The target is the transcriptional regulator SlyA from Planctomycetaceae.

Target sequence: MLEHEFEESLGFWVFTAAHSIETAMNEELAAVGITFRQCQILACLAIHGEVVQNELADHLRVEPSSIVRILDRMERDGWIVRESDPDDRRRKIVRPTPQVEPIWRTIRTQGMSVKQRALEGIPEEAIPVVLNALRRLSENLSRDGSLPMNYSKVLGTPVTTEK

Starting binder sequence: MSKNNRLYTPEELEEIKQVFAKMLREDVDSLGAYDLDEALDEALYAARYAVAAAVFDAPQRFTPEDIAKLTAELSEDVREAVREMKAR

Predicted structure:
């Protein structure tokens, strides 16, 4: 029988929490025909306006072939367009279309519902402590000490201060 | 690392596998109803991440052979779950 110390391990609970968030988001968004991965792509486009397809794969830690299939579907559904750079055929630029605007309202509503469920029973004062710890862990392990997606702008909280 | 240096037994590795397999099948069930190809890709990535997370927590408790076997078995379980959904 596995020791209880395995379930007290940082790596296990980081994986488990991330996985639970993704699963819950996919369940909530199924009714509107979008996946959590597609939401992450749209969020990246909202922050940057446009992105290079290969850089998107790197930022999201997704295989290049998988990102292509996901983007093909999003383009087919009218949410993005892609344009090849005539000077470098390896550079495909991904841009959102206006069809994403009503989807964003739904994503925010469903995301808030998942967040409310996820935080149930967690004291408000614990949240900034957890955020700081996870941010510090991510910075300590990144190769240049920075956050890969600048998620602080998306999350609406300061990078360096407590709430 | 510091607390326990013995390798996991085959029975303990199987328990670790089953913990992760349950989570990954939930992924396939949830996302696969919408897009089976995406569900497969996401769950295969999650399988590799789960093993990496377990190794990060206690690298001294796995051999390289344990890591490869656990990864392969989780990946096959994910593929089987997707095949079962396709057969519906």
């Amino acid at each position: 029988m596995l020791e209880h110390e395995f379930e007290e391990s940082l790596g296990f609970w980081v994986f488990t929490a991330a996985h639970s968030i993704e699963t819950a988001m996919n369940e909530e968004l199924a009714a509107v025909g979008i996946t959590f991965r597609q939401c992450q792509i749209l969020a990246c486009l909202a922050i940057h306006g446009e992105v290079v397809q290969n850089e998107l794969a790197d930022h999201l830690r997704v295989e290049p072939s998988s990102i292509v299939r996901i983007l093909d579907r999003m383009e087919r559904d009218g949410w993005i367009v892609r344009e090849s750079d005539p000077d470098d055929r390896r550079r495909k630029i991904v841009r959102p279309t206006p069809q994403v605007e009503p989807i964003w309202r739904t994503i925010r509503t469903q995301g808030m519902s998942v967040k409310q469920r996820a935080l149930e029973g967690i004291p408000e004062e614990a949240i900034p402590v957890v955020l700081n710890a996870l941010r510090r862990l991510s910075e300590n392990l990144s190769r240049d000490g920075s956050l890969p997606m600048n998620y602080s702008k998306v999350l609406g909280t300061p990078v360096t201060t407590e709430k | 690392m510091s607390k326990n240096n013995r390798l996991y037994t085959p029975e303990e590795l199987e328990e670790i596998k089953q913990v992760f397999a349950k989570m990954l099948r939930e992924d396939v069930d949830s996302l696969g109803a919408y897009d089976l190809d995406e569900a497969l890709d996401e769950a295969l990535y999650a399988a590799r991440y789960a093993v990496a997370a377990a190794v990060f927590d206690a690298p001294q408790r796995f051999t390289p052979e344990d890591i490869a076997k656990l990864t392969a078995e989780l990946s096959e379980d994910v593929r089987e779950a997707v095949r079962e959904m396709k057969a519906r």

Every structure and binding effect here is computed, not measured.

Does the binder swap pair N4R+E15R enhance predicted affinity, reduce it or leave it alone? N4 sits in a loop with no steady target contact, while E15, on the first helix, rests against target L2.

Result: Affinity-neutral, by prediction, so the starting design remains the baseline. R4 finds no lasting partner and R15 still meets target L2, suggesting that charge matters little here.

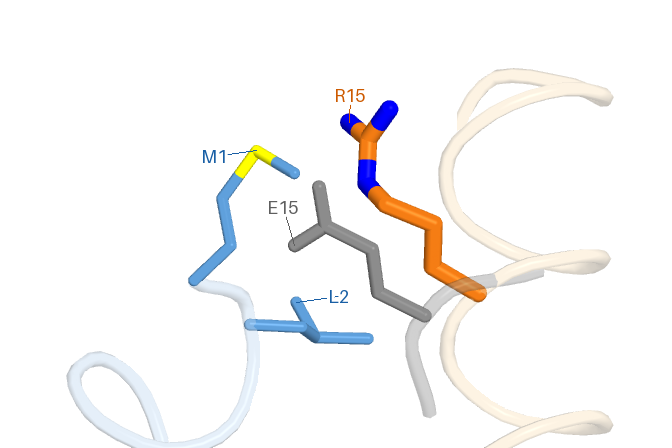
E15R beside target M1 and L2, with the old side chain gray, the new one orange and target residues blue. These views use one predicted model apiece and draw its polar contacts as dashes; the text counts only contacts that most of the models share.

Claim: I16A+E42D is predicted to bind better than the baseline. Agree or disagree? I16 lies against target L2 and F6. E42, on the second helix, forms a salt bridge with target R37, close to the like-charged target E22.

Result: Disagree; it is predicted to bind far worse, and no reliable bound structure emerges. Alanine may remove needed hydrophobic contact, or aspartate may be too short; this design cannot say which.

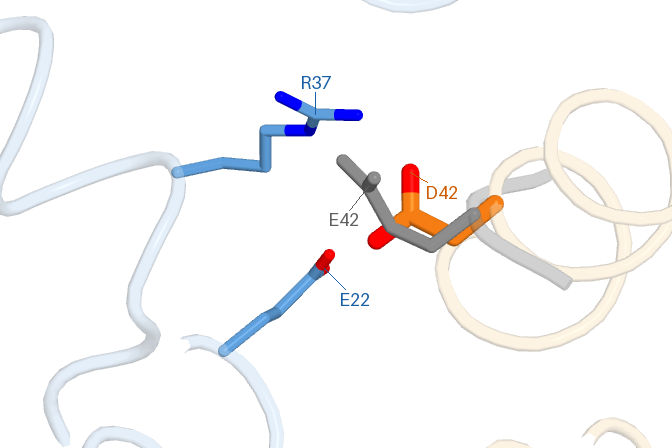
E42D with target E22 and R37.

Does E15V help, hurt or make no difference? The baseline's E15 touches target L2.

Result: No real difference is predicted. Valine keeps that contact, which apparently needs only some side-chain carbon against the leucine.

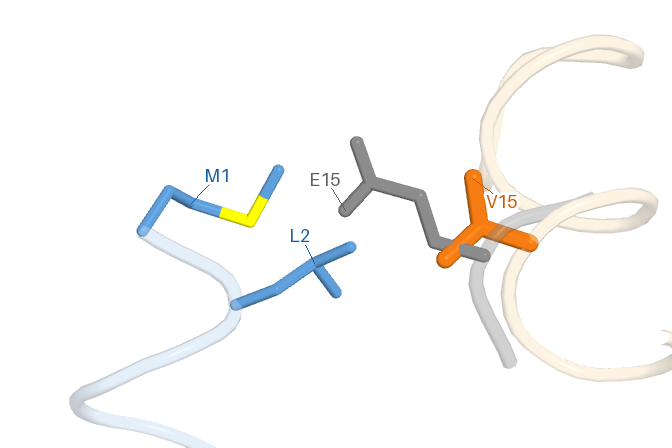
E15V with target M1 and L2.

After E15Y+E42D, is the binder expected to attach better? Recall that E15 meets target L2 and E42 pairs with target R37.

Result: No, about as before in the prediction. Y15 touches target L2 and E3, and D42 keeps the salt bridge. Since aspartate is tolerated here, I16A becomes the likelier cause of the earlier collapse.

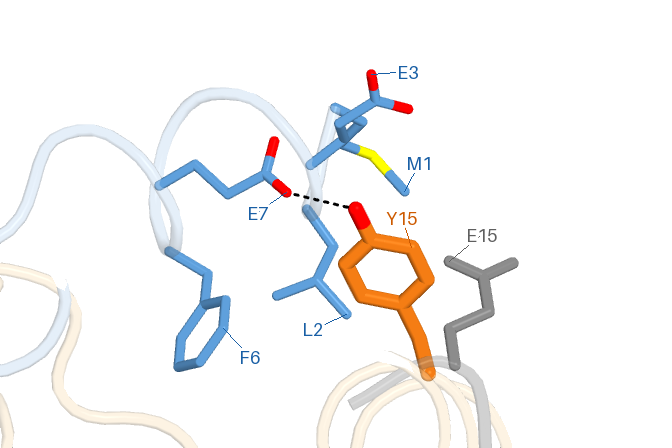
E15Y with target L2, E3 and F6.

How would you categorise A46F? This second-helix alanine only grazes target F15.

Result: Predicted to be affinity-enhancing, and it becomes the baseline. F46 lies against target F15, A18, H19 and E22. The ring probably fills space that a methyl group leaves empty, burying hydrophobic surface.

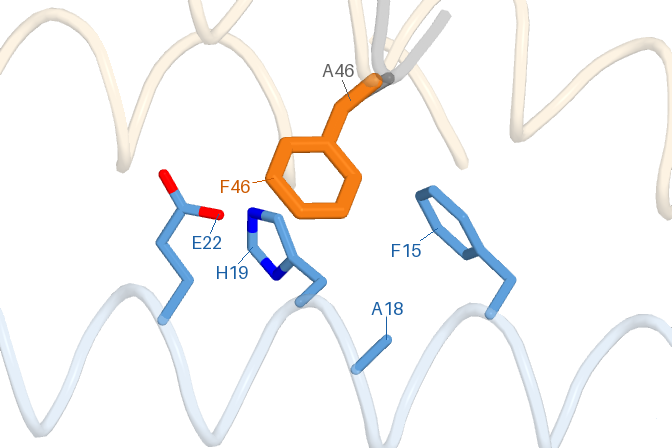
A46F with target F15, A18, H19 and E22.

Suppose D35G+R48S is claimed to beat the baseline. Do you agree? D35, in the loop between the first two helices, forms a salt bridge with target R73; R48, on the second helix, brushes target E63.

Result: Disagree; modelled binding is worse, so both swaps are dropped. Neither new residue holds a target contact. The lost charge pair or a floppier loop could be responsible, as could removing the arginine.

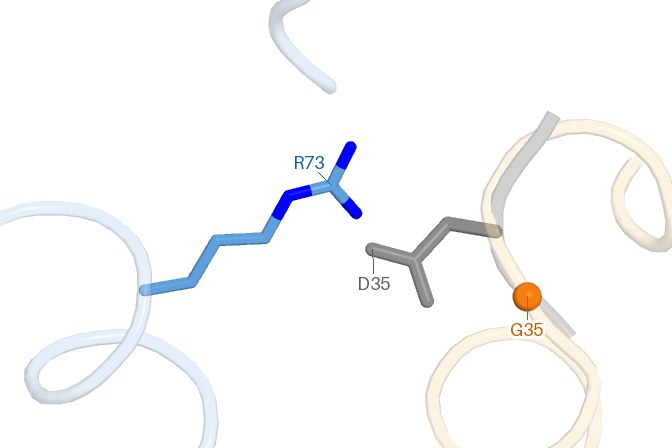
D35G with target R73.

Rate L31V+R48E: helpful, harmful or neutral? L31, late in the first helix, nestles against target N26 and T35, and R48 just reaches target E63.

Result: Very harmful to predicted binding, and the baseline stays. V31 retains only target N26, while E48 has no steady partner. Reduced packing and an acid near target E63 are both plausible costs.

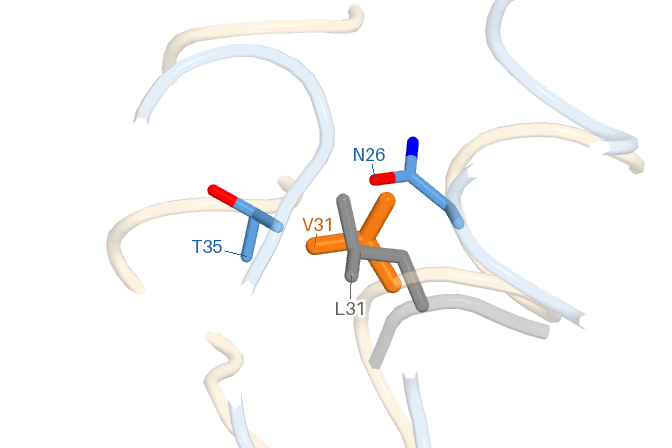
L31V with target N26 and T35.

Is the binder predicted to hold on better after Y8L+D57E? Y8, in an early loop, lightly touches target L2 and E5. D57, on the second helix, lies against target S9 and G11 and hydrogen-bonds to the backbone of target G11 and F12.

Result: No, it is expected to attach far less well, with no trustworthy pose, and is discarded. Backbone hydrogen bonds demand precise geometry, which the longer glutamate may spoil, though losing the tyrosine could also matter.

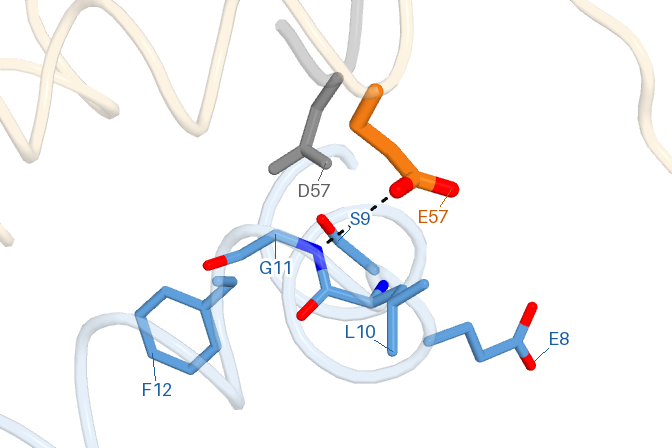
D57E with target S9, L10, G11 and F12.

Is A54P predicted to be affinity-enhancing, affinity-reducing or affinity-neutral? A54 lies in the second helix and has no regular contact with the target.

Result: Affinity-reducing, as computed, so alanine stays. P54 makes no contact either. Proline lacks the amide hydrogen a helix uses, so it probably distorts the stretch that presents binder A53 and D57.

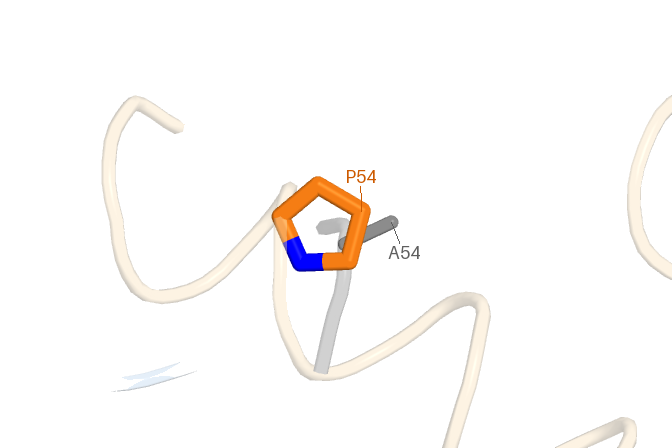
A54P, with no target residue near enough to draw.

Claim: D35E improves predicted binding over the baseline. True or false? D35 is the loop acid paired with target R73.

Result: True, it is predicted to bind better, and it is the new baseline. E35 rests along target R73 and forms a salt bridge with target R76. The extra length seems to let it engage both arginines.

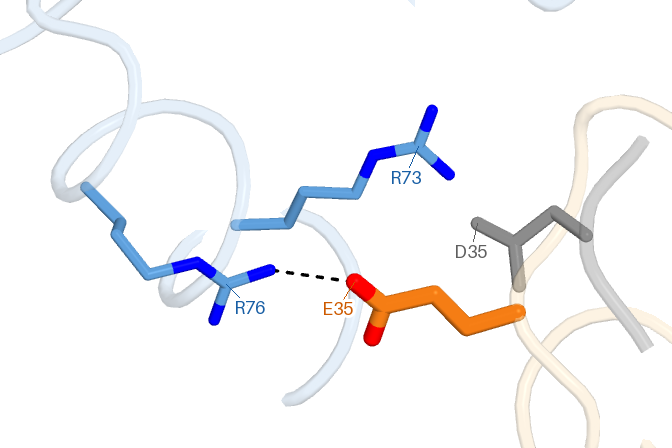
D35E with target R73 and R76.

Does V19H+L44R help, hurt or do neither? V19, on the first helix, touches target F6; L44, on the second, has no steady partner.

Result: It helps predicted binding, and both swaps join the baseline. H19 meets target F6 and F12, and R44 forms a salt bridge with target E63, as binder R48 now does too. Aromatic packing and charge pairing may each contribute.

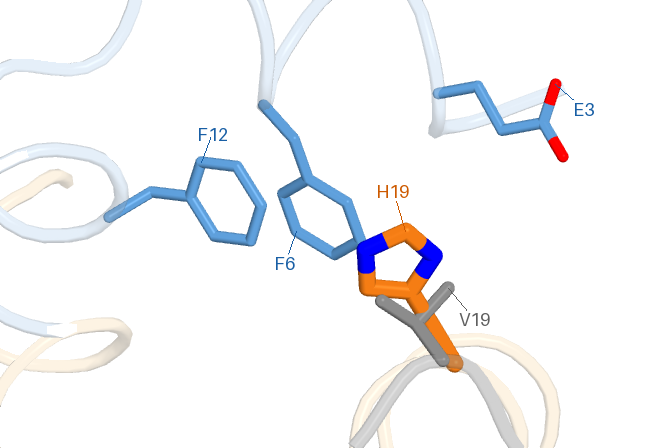
V19H with target E3, F6 and F12.

Can you say whether D27Y+S30D improves modelled attachment? On the first helix, D27 hydrogen-bonds to target H19 and touches target T23, while S30 lies against target T23 and E27.

Result: No, modelled attachment is much poorer, and the baseline holds. Y27 hydrogen-bonds to target E22 instead, and D30 puts negative charge beside target E27. Binder M23 and L24 also lose touch with target H19. Repulsion, crowding or both may be at work.

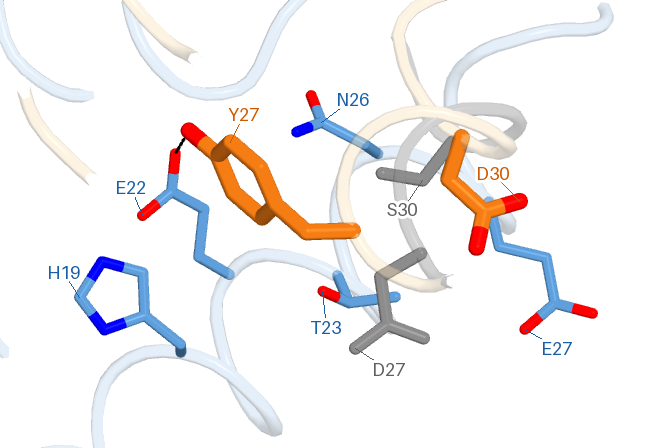
D27Y+S30D with target H19, E22, T23 and E27.

Which category fits E38L+D41Q? These second-helix acids form salt bridges, E38 with target R73 and D41 with target R69; D41 also hydrogen-bonds to target S66.

Result: Predicted to be strongly affinity-reducing, so neither swap is kept. L38 lies against target S66, R69 and I70, and Q41 hydrogen-bonds to target S66 and R69. Neutral contacts apparently cannot replace the charge pairs on this basic surface.

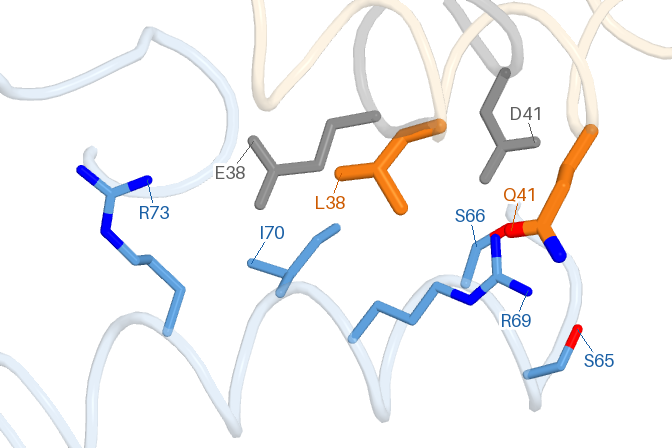
E38L+D41Q with target S66, R69, I70 and R73.

Would you agree that L24F+G32K outdoes the baseline? L24, on the first helix, touches target H19, and G32, in the following loop, has no consistent contact.

Result: Agree, computed binding is better, and both swaps are carried forward. K32 leans on target A30, but F24 has no steady partner, and binder D27 now sits near the like-charged target E27. The contacts do not readily explain the gain.

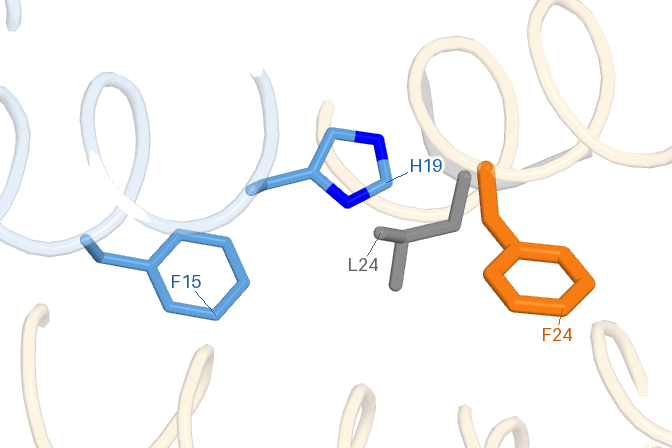
L24F with target F15 and H19.

How do you rate A33L? This loop alanine touches target A30, and its backbone hydrogen-bonds to target R73.

Result: Neutral, by prediction, so the baseline is unchanged. L33 keeps these contacts and adds target G33, while binder K32 loses target A30, perhaps an even trade.

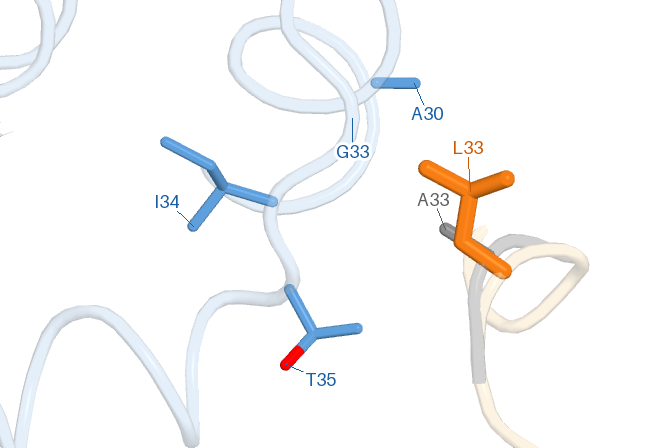
A33L with target A30, G33, I34 and T35.

With E42Y, is the binder expected to attach better than before? E42 lies against target R37 and forms a salt bridge with it, still near target E22.

Result: No, it is predicted to attach less well, and E42 stays. Y42 hydrogen-bonds to target H19 and touches target E22 but gives up target R37. Since aspartate keeps that bridge and is tolerated, negative charge seems to be what counts.

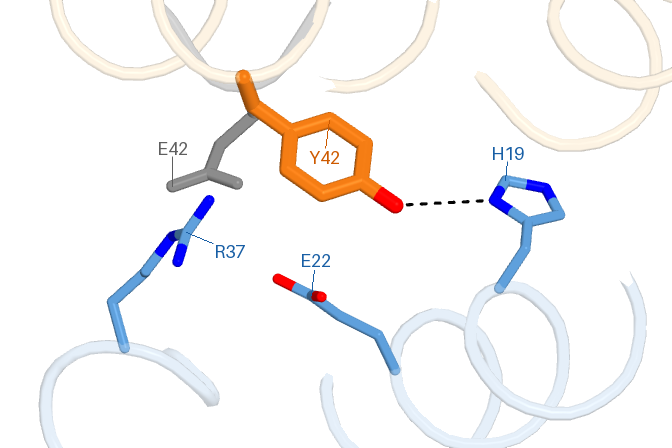
E42Y with target H19, E22 and R37.

The best design overall carries A46F, D35E, V19H+L44R and L24F+G32K. It has a confidently modelled interface and is predicted to bind far better than the start.

Final binder sequence: MSKNNRLYTPEELEEIKQHFAKMFREDVDSLKAYELDEALDEARYFARYAVAAAVFDAPQRFTPEDIAKLTAELSEDVREAVREMKAR

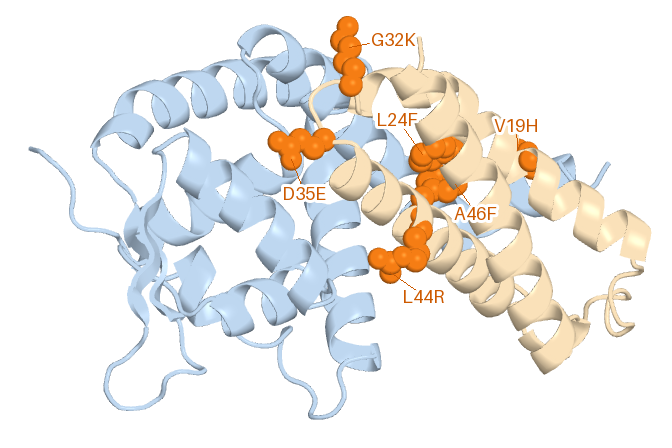
The final complex, with the target pale blue, the binder pale orange and side chains that differ from the start as orange spheres.

So what does this target want? The predictions favor hydrophobic and aromatic side chains over target L2, F6, F12, F15 and H19, supplied by binder I16, H19, F20, M23 and F46. The ring at binder position 46 is the clearest packing gain, while position 15 accepts varied chemistry.

They also favor matched charges: binder acids at 35, 38, 41 and 42 facing target R76, R73, R69 and R37, with the longer glutamate at 35, and binder arginines at 44 and 48 facing target E63. Binder D57 is best left against the backbone of target G11 and F12.

Predicted binding falls with proline in the second helix or tyrosine at 42. Paired swaps also suggest, less certainly, avoiding smaller side chains at binder 16 and 31, neutral ones at 35, 38 and 41, and new acids beside target E27 or E63.